The starting design was an 82-residue helical minibinder modelled against an HTH domain-containing protein from Halorientalis.

Target sequence: MTETTGRRLELYLRDETRGRSGEQQTAVRGRVVDLAATPLVNAVETYDWPRKIAIDGTGPTDDRAREAFNAFSRWARERDARIYPAFGTRDCFDRDTGEQYTALVLPVMALAVYENDVLEAVYPHRDGERVVTVFDGLADIETDGRSTPDDEDRRPVPAG

Starting binder sequence: MSIEEFIKEYSQYLSQVEDIEEFQKAFIKFLKELAKIVKNNEKLRKLVEEVYVEASSAGFTYDLEDFRDEFDDFVQIFLNQQ

Structure prediction before any mutation:
Amino acid sequence: MTETTGRRLELYLRDETRGRSGEQQTAVRGRVVDLAATPLVNAVETYDWPRKIAIDGTGPTDDRAREAFNAFSRWARERDARIYPAFGTRDCFDRDTGEQYTALVLPVMALAVYENDVLEAVYPHRDGERVVTVFDGLADIETDGRSTPDDEDRRPVPAG
Amino acid sequence: MSIEEFIKEYSQYLSQVEDIEEFQKAFIKFLKELAKIVKNNEKLRKLVEEVYVEASSAGFTYDLEDFRDEFDDFVQIFLNQQ
Repeated sequence: MTETTGRRLELYLRDETRGRSGEQQTAVRGRVVDLAATPLVNAVETYDWPRKIAIDGTGPTDDRAREAFNAFSRWARERDARIYPAFGTRDCFDRDTGEQYTALVLPVMALAVYENDVLEAVYPHRDGERVVTVFDGLADIETDGRSTPDDEDRRPVPAG
Repeated sequence: MSIEEFIKEYSQYLSQVEDIEEFQKAFIKFLKELAKIVKNNEKLRKLVEEVYVEASSAGFTYDLEDFRDEFDDFVQIFLNQQ
């Protein structure tokens, strides 16, 4: 029987981001690195992606983004969550060709949390009308580190 | 005022907007007014409505350049289908 892999994070960051969004990316990258140095997170992969990719685009970056979108869409459907509008398709215009095309729009930041190779959470997402951000996801993971079995002993938990 | 003059006026205004919330509000207002102008053209009305839903939903996930990119694409597509 193979050992489970535990918690693995995939962090997606948009290329060439400036200003406040870029500062947020730097902060998130630092928090993920810190988590990877603890037992809370066993592995981290970080990927860059552009603002958008043509739906029928090719190449490693486009393929990875499309695969991520498909996996995240399945996750959202199973959880009655929405990843729109952070991820979505829209009609775009190619100024070089004069043609309309459909693109997959990608967020400034996205975080996927795998537990034992099962996709357990995607950020950002909407839970009803509430937006659950990458920062919210990181905070949840960090909070798990503060809740130890000894902290649970403070409460009366029946033996049976 | 013609549809093209309406679009030009809004484009000039939006090019000066640096605040994300102000941009989104103005873009949504633009789409609402445009929907009234094209109410009798089902193809254009559906196009405007689709973009309205996207722009209205985009709050915490778009930066300013995302809104600008969407506005610019929409304008070109709209004018080409007119």

All structures and outcomes here were computed from models of the interface, not measured.

The binder laid an acidic stretch against basic side chains on the target's strands and loops. Its Asp63 and Asp66 formed salt bridges with target Arg14 and Arg51, while Asp69 and Asp73, on its fourth helix, paired with target Lys52 and Arg90. Further along that helix, Gln76 and Ile77 rested against the target strands bearing Phe93 and Gln100. The third helix and the following loop covered target Tyr84, Pro85, Ala86 and Val131.

Each variant carried substitutions in the binder and was compared with the current lead, initially this design.

## Variant 1: positions 57 and 73

Under Ser57Val and Asp73Ser, predicted affinity fell sharply. Ser57, on the third helix, had lain against target Pro85. Asp73 had bridged target Lys52 and Arg90, touched Cys92 and hydrogen-bonded to the backbone of Phe93. The variant could not be placed reliably, so its contacts were unknown. Serine lacks the charge for those bridges, a plausible cost, though the bulkier valine may also have contributed.

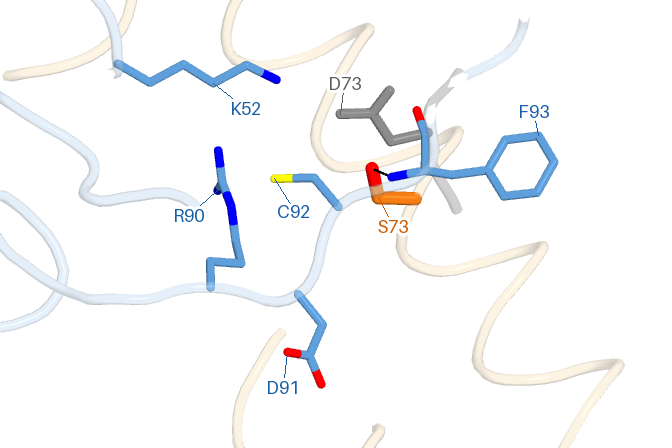
Asp73Ser is shown near target Lys52, Arg90 and Phe93, with the old side chain gray, the new one orange and target residues blue. Only one of the repeated predictions is pictured each time, with dashes for its possible hydrogen bonds; the description keeps to bonds found in a majority of the models.

## Variant 2: positions 54 and 66

The predicted effect of Glu54Leu and Asp66Glu on binding was a large reduction. Glu54, on the third helix, had met target Tyr84 through packing and a backbone hydrogen bond, and Asp66 had paired with target Arg14 and Arg51. No dependable binding arrangement emerged. Glutamate preserved the charge at 66, whereas leucine removed it at 54, but their effects could not be separated.

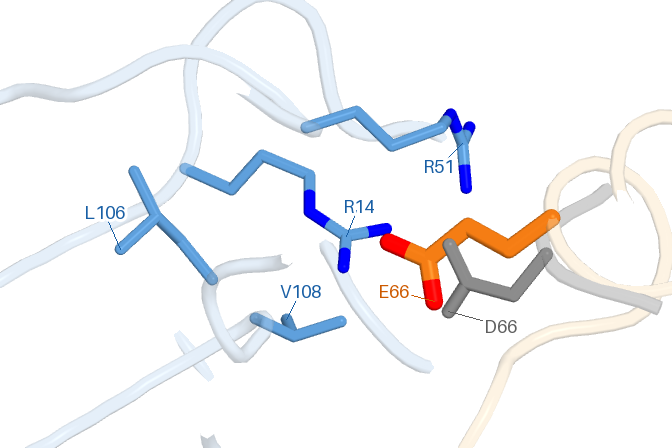
Asp66Glu is laid onto the earlier design's pose, beside target Arg14 and Arg51.

## Variant 3: positions 60 and 65

With Phe60Asp and Glu65Val, the binder was predicted to hold the target about as tightly as the current lead. The loop residue Phe60 had leaned on target Val131, whereas aspartate found no lasting partner. Valine at 65 settled against target Arg51, which glutamate had only grazed, and binder Asp73 gained a salt bridge to target Arg95. Gains and losses may have cancelled, and neither substitution was kept.

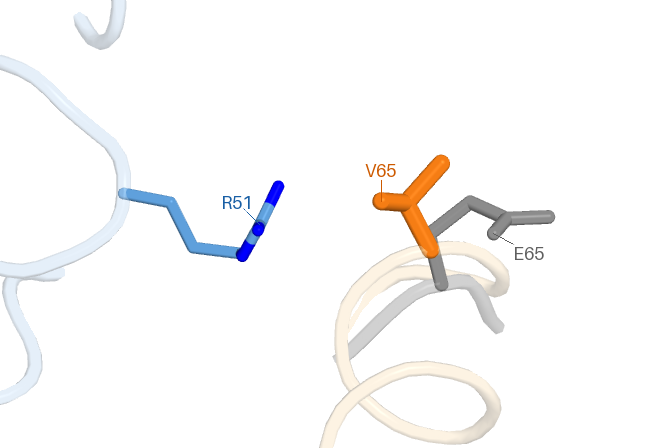
Glu65Val is shown next to target Arg51.

## Variant 4: positions 57 and 73

Under Ser57Met and Asp73Gln, modelled affinity dropped steeply, and the binder's placement became uncertain. Glutamine can form hydrogen bonds, but cannot reproduce aspartate's charge pairing with target Lys52 and Arg90. Methionine also put a much longer side chain where serine had met target Pro85, so either change could have been responsible.

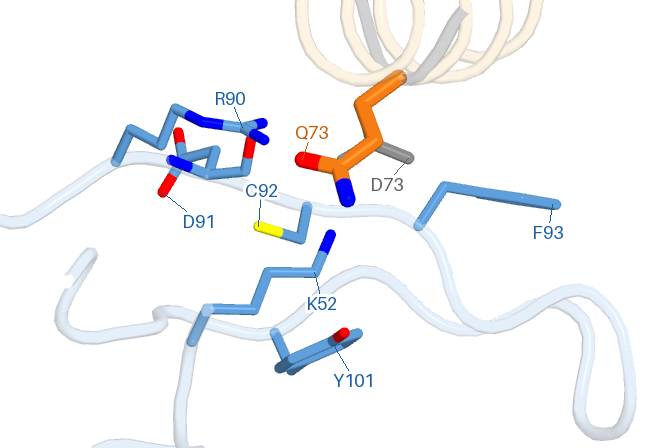
Asp73Gln is overlaid on the earlier design's pose, near target Lys52, Arg90 and Phe93.

## Variant 5: positions 69 and 76

The computed effect of Asp69Glu and Gln76Leu was a large loss of binding. Asp69 had sat against target Arg51 while bridging Lys52 and Arg90, and Gln76 had rested on target Phe93. Both changes looked chemically reasonable, one retaining a charge and the other offering a hydrophobic group to an aromatic ring. Yet no trustworthy complex resulted, leaving no new contacts to explain the loss.

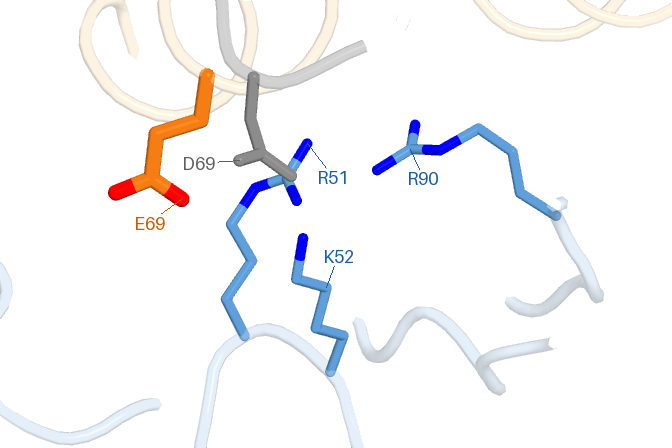
Asp69Glu is shown among target Arg51, Lys52 and Arg90.

## Variant 6: positions 65 and 66

Carrying Glu65Met and Asp66Phe, the binder was expected to bind far more loosely. Glu65 had only skimmed target Arg51, while Asp66 had paired with both Arg14 and Arg51. The model gave no clear position for the variant. Replacing neighbouring acids with large hydrophobic residues may have made this surface a poor match for the arginines.

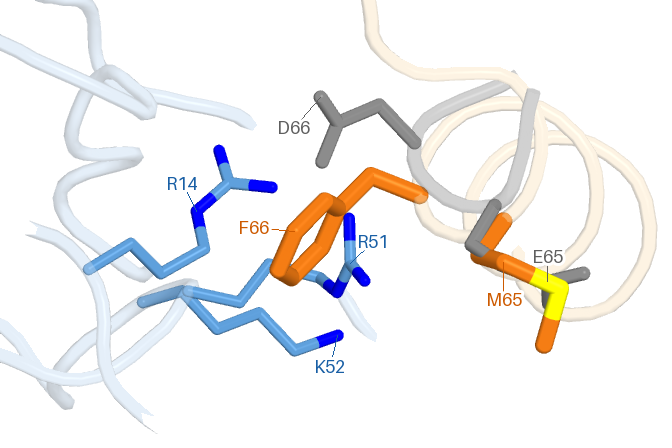
Asp66Phe and Glu65Met are laid onto the earlier design's pose, near target Arg14, Arg51 and Lys52.

## Variant 7: positions 73 and 81

Under Asp73Met and Gln81Tyr, predicted affinity declined, and the docking was again unreliable. Gln81, near the binder's end, had made only glancing contact with target Gln100. Asp73 had more to lose, since methionine could replace neither its salt bridges nor its hydrogen bond to the target backbone. That made position 73 the likelier cause.

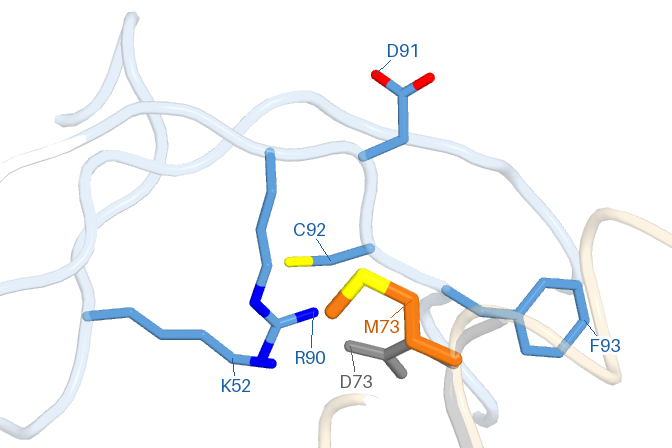
Asp73Met is superimposed on the earlier design's pose, by target Lys52, Arg90 and Phe93.

## Variant 8: positions 73 and 77

The effect of Asp73Trp and Ile77Ser, judged against the current lead, was a large predicted reduction. Ile77 had nestled against target Asp91, Cys92 and Gln100, one helical turn beyond Asp73. No convincing complex was found. Tryptophan removed the charge and serine much of the packing surface, probably undermining adjacent parts of the interface.

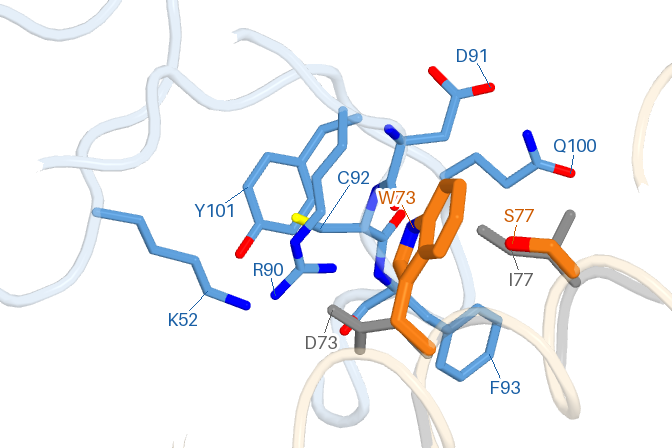
Asp73Trp and Ile77Ser are laid onto the earlier design's pose, near target Lys52, Arg90, Cys92 and Gln100.

## Variant 9: positions 76 and 80

With Gln76Gly and Asn80Lys, the binder was predicted to bind more tightly. Glycine gave up glutamine's packing on target Phe93, only brushing it and Arg95. Lysine, however, lay against the ring that Asn80 had scarcely reached, and hydrogen-bonded to the backbone of target Gly98. Binder Ile77 also gained contact with target Phe93.

Lysine suits such a site because its long hydrocarbon stem can pack while its tip donates a hydrogen bond. Glycine may have made room, although neither change was tested alone. Both were carried forward in the new lead.

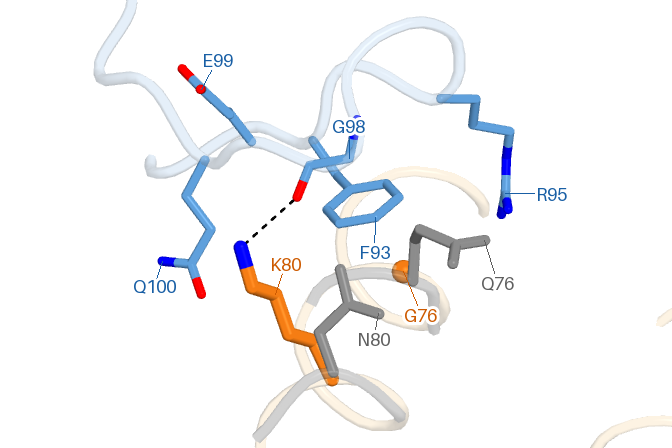
Asn80Lys and Gln76Gly are shown around target Phe93, Arg95 and Gly98.

## Variant 10: positions 62 and 73

Under Tyr62Ile and Asp73Met, computed affinity fell far below that of the current lead. The loop residue Tyr62 had only lightly touched target Pro85, whereas Asp73 still held target Lys52, Arg90 and the Phe93 backbone. The variant's position was unresolved. Methionine at 73 had now accompanied losses with different partners, strengthening the inference that the aspartate mattered.

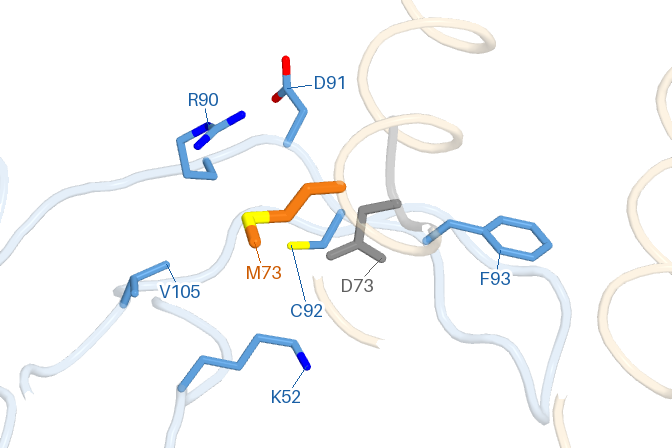
Asp73Met is shown with target Lys52, Arg90, Cys92 and Phe93.

## Variant 11: positions 54 and 76

The modelled effect of Glu54Phe and Gly76Ile on binding was a large reduction. Phenylalanine packed against target Arg90 and isoleucine against target Phe93, where their predecessors had made little contact. Other contacts formed too, including a salt bridge from binder Glu70 to target Arg90. However, binder Asp63 lost its bridge to target Arg14, Asp69 lost its bridge to Arg90, and Asp72 lost a backbone hydrogen bond with Arg95. The added bulk apparently disturbed polar interactions worth more than the new packing.

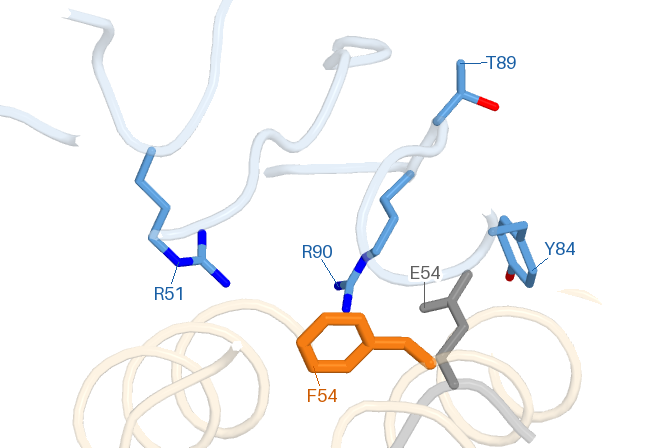
Glu54Phe is shown near target Tyr84, Thr89 and Arg90.

## Variant 12: positions 20 and 70

Bearing Ile20Glu and Glu70Ala, the binder was expected to grip the target more tightly. Ile20, on the second helix, had lacked a consistent partner, but glutamate formed a salt bridge with target Arg20. Alanine at 70 largely withdrew from target Arg90, which now paired with binder Glu54. Binder Phe60 gained contact with target Pro124, while Ile77 lost its contact with Phe93.

The smaller residue may have let Arg90 find a better partner, though credit could not be divided between the substitutions. Both joined the current lead.

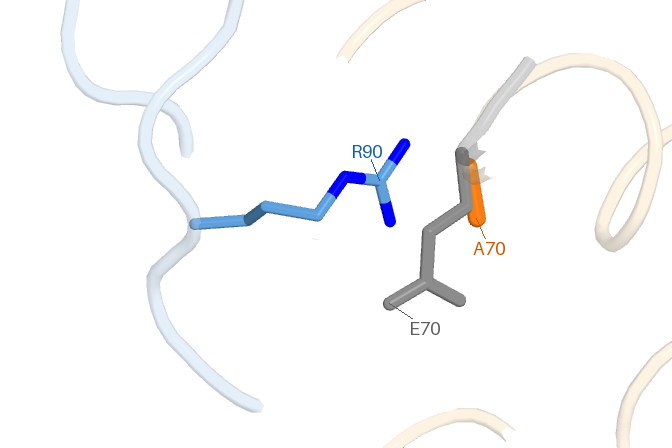
Glu70Ala is shown beside target Arg90.

## Variant 13: positions 54 and 69

Under Glu54Asn and Asp69Arg, predicted affinity moved steeply downward. Asparagine rested on target Pro85 instead of bridging to Arg90. Arginine at 69 abandoned the bridges to target Lys52 and Arg90 and brought positive charge close to Arg51. Lost attraction and added repulsion probably outweighed the gains elsewhere, which included a hydrogen bond from binder Glu20 to target Ser21.

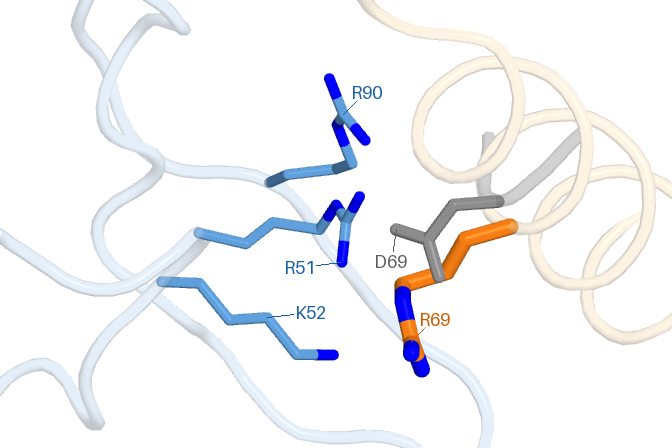
Asp69Arg is shown facing target Arg51, Lys52 and Arg90.

## Variant 14: positions 73 and 77

The predicted effect of Asp73Phe and Ile77Gln was much weaker binding. Phenylalanine leaned on target Asp91 in place of aspartate's polar network, and glutamine retained none of isoleucine's stable contacts. The binder shifted: its Thr61 moved from target Pro85 and Ala86 to Val108 and Met109, and its Glu20 parted from target Arg20. This suggested that positions 73 and 77 together helped fix the binder's placement.

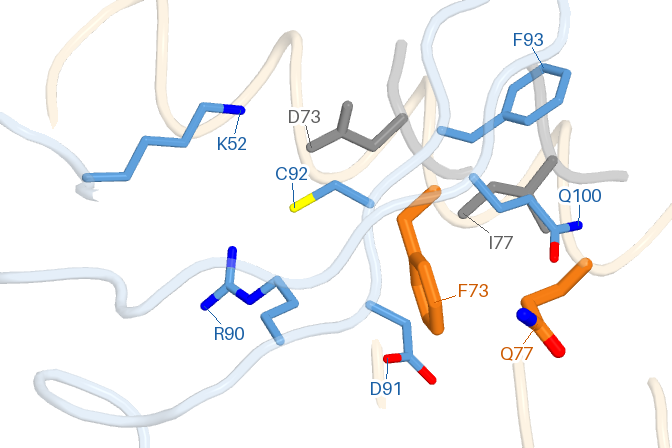
Asp73Phe and Ile77Gln are shown near target Lys52, Arg90, Asp91, Cys92 and Gln100.

## Variant 15: positions 20 and 66

With Glu20Lys and Asp66Gln, the binder was predicted to bind about as well as the current lead. Lysine lost the bridge to target Arg20, and glutamine traded those to Arg14 and Arg51 for a hydrogen bond to the backbone of target Leu106. Binder Glu65 and Asp69 formed bridges to Arg14 and Arg51 respectively, perhaps compensating. Neither replaced acid therefore seemed indispensable, but the substitutions were not adopted.

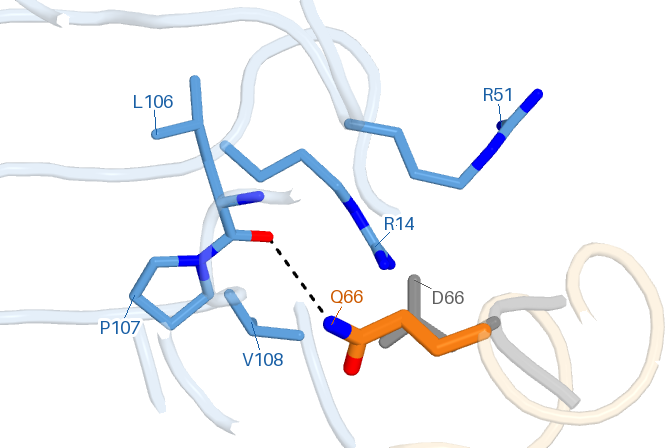
Asp66Gln is shown near target Arg14, Arg51 and Leu106.

## The final design

Variant 12 was the best overall, combining Ile20Glu, Glu70Ala, Gln76Gly and Asn80Lys. Its interface was confidently modelled, and its predicted binding was far better than the starting design's.

Final binder sequence: MSIEEFIKEYSQYLSQVEDEEEFQKAFIKFLKELAKIVKNNEKLRKLVEEVYVEASSAGFTYDLEDFRDAFDDFVGIFLKQQ

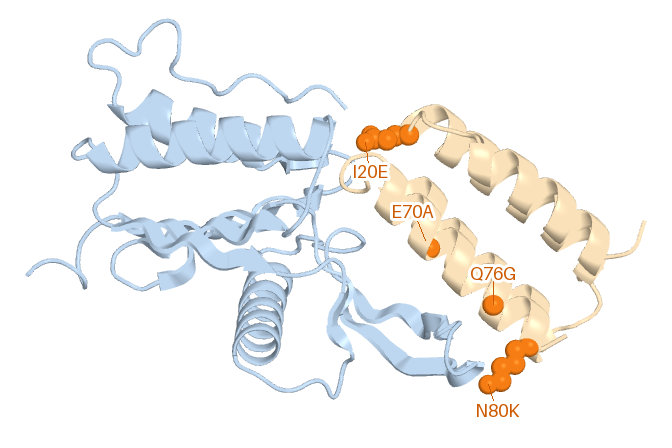
The final complex is shown with the target pale blue, the binder pale orange and side chains that differ from the start as orange spheres.

## What the predictions favored

The predictions favored an acidic binder face, centred on Asp69 and Asp73 against target Lys52 and Arg90, with Glu54 also pairing with Arg90. Every variant altering one of these acids fared worse, although always with another substitution present. Binder Asp63 and Asp66 served target Arg14 and Arg51, and Glu20 reached target Arg20, but positions 20 and 66 tolerated a joint change when nearby acids formed new bridges.

Beside this charged region, the models favored hydrophobic Ile77 against target Cys92 and Gln100, glycine at 76 together with a long hydrogen-bond donor at 80, and a small residue at 70. Binder Ser57 and Thr61 covered the target loop around Pro85, where Phe60 added packing but appeared replaceable. The changes to avoid were removing the charge at 54 or 73, placing positive charge at 69, and, more tentatively, adding hydrophobic bulk at 57, 66 or 76.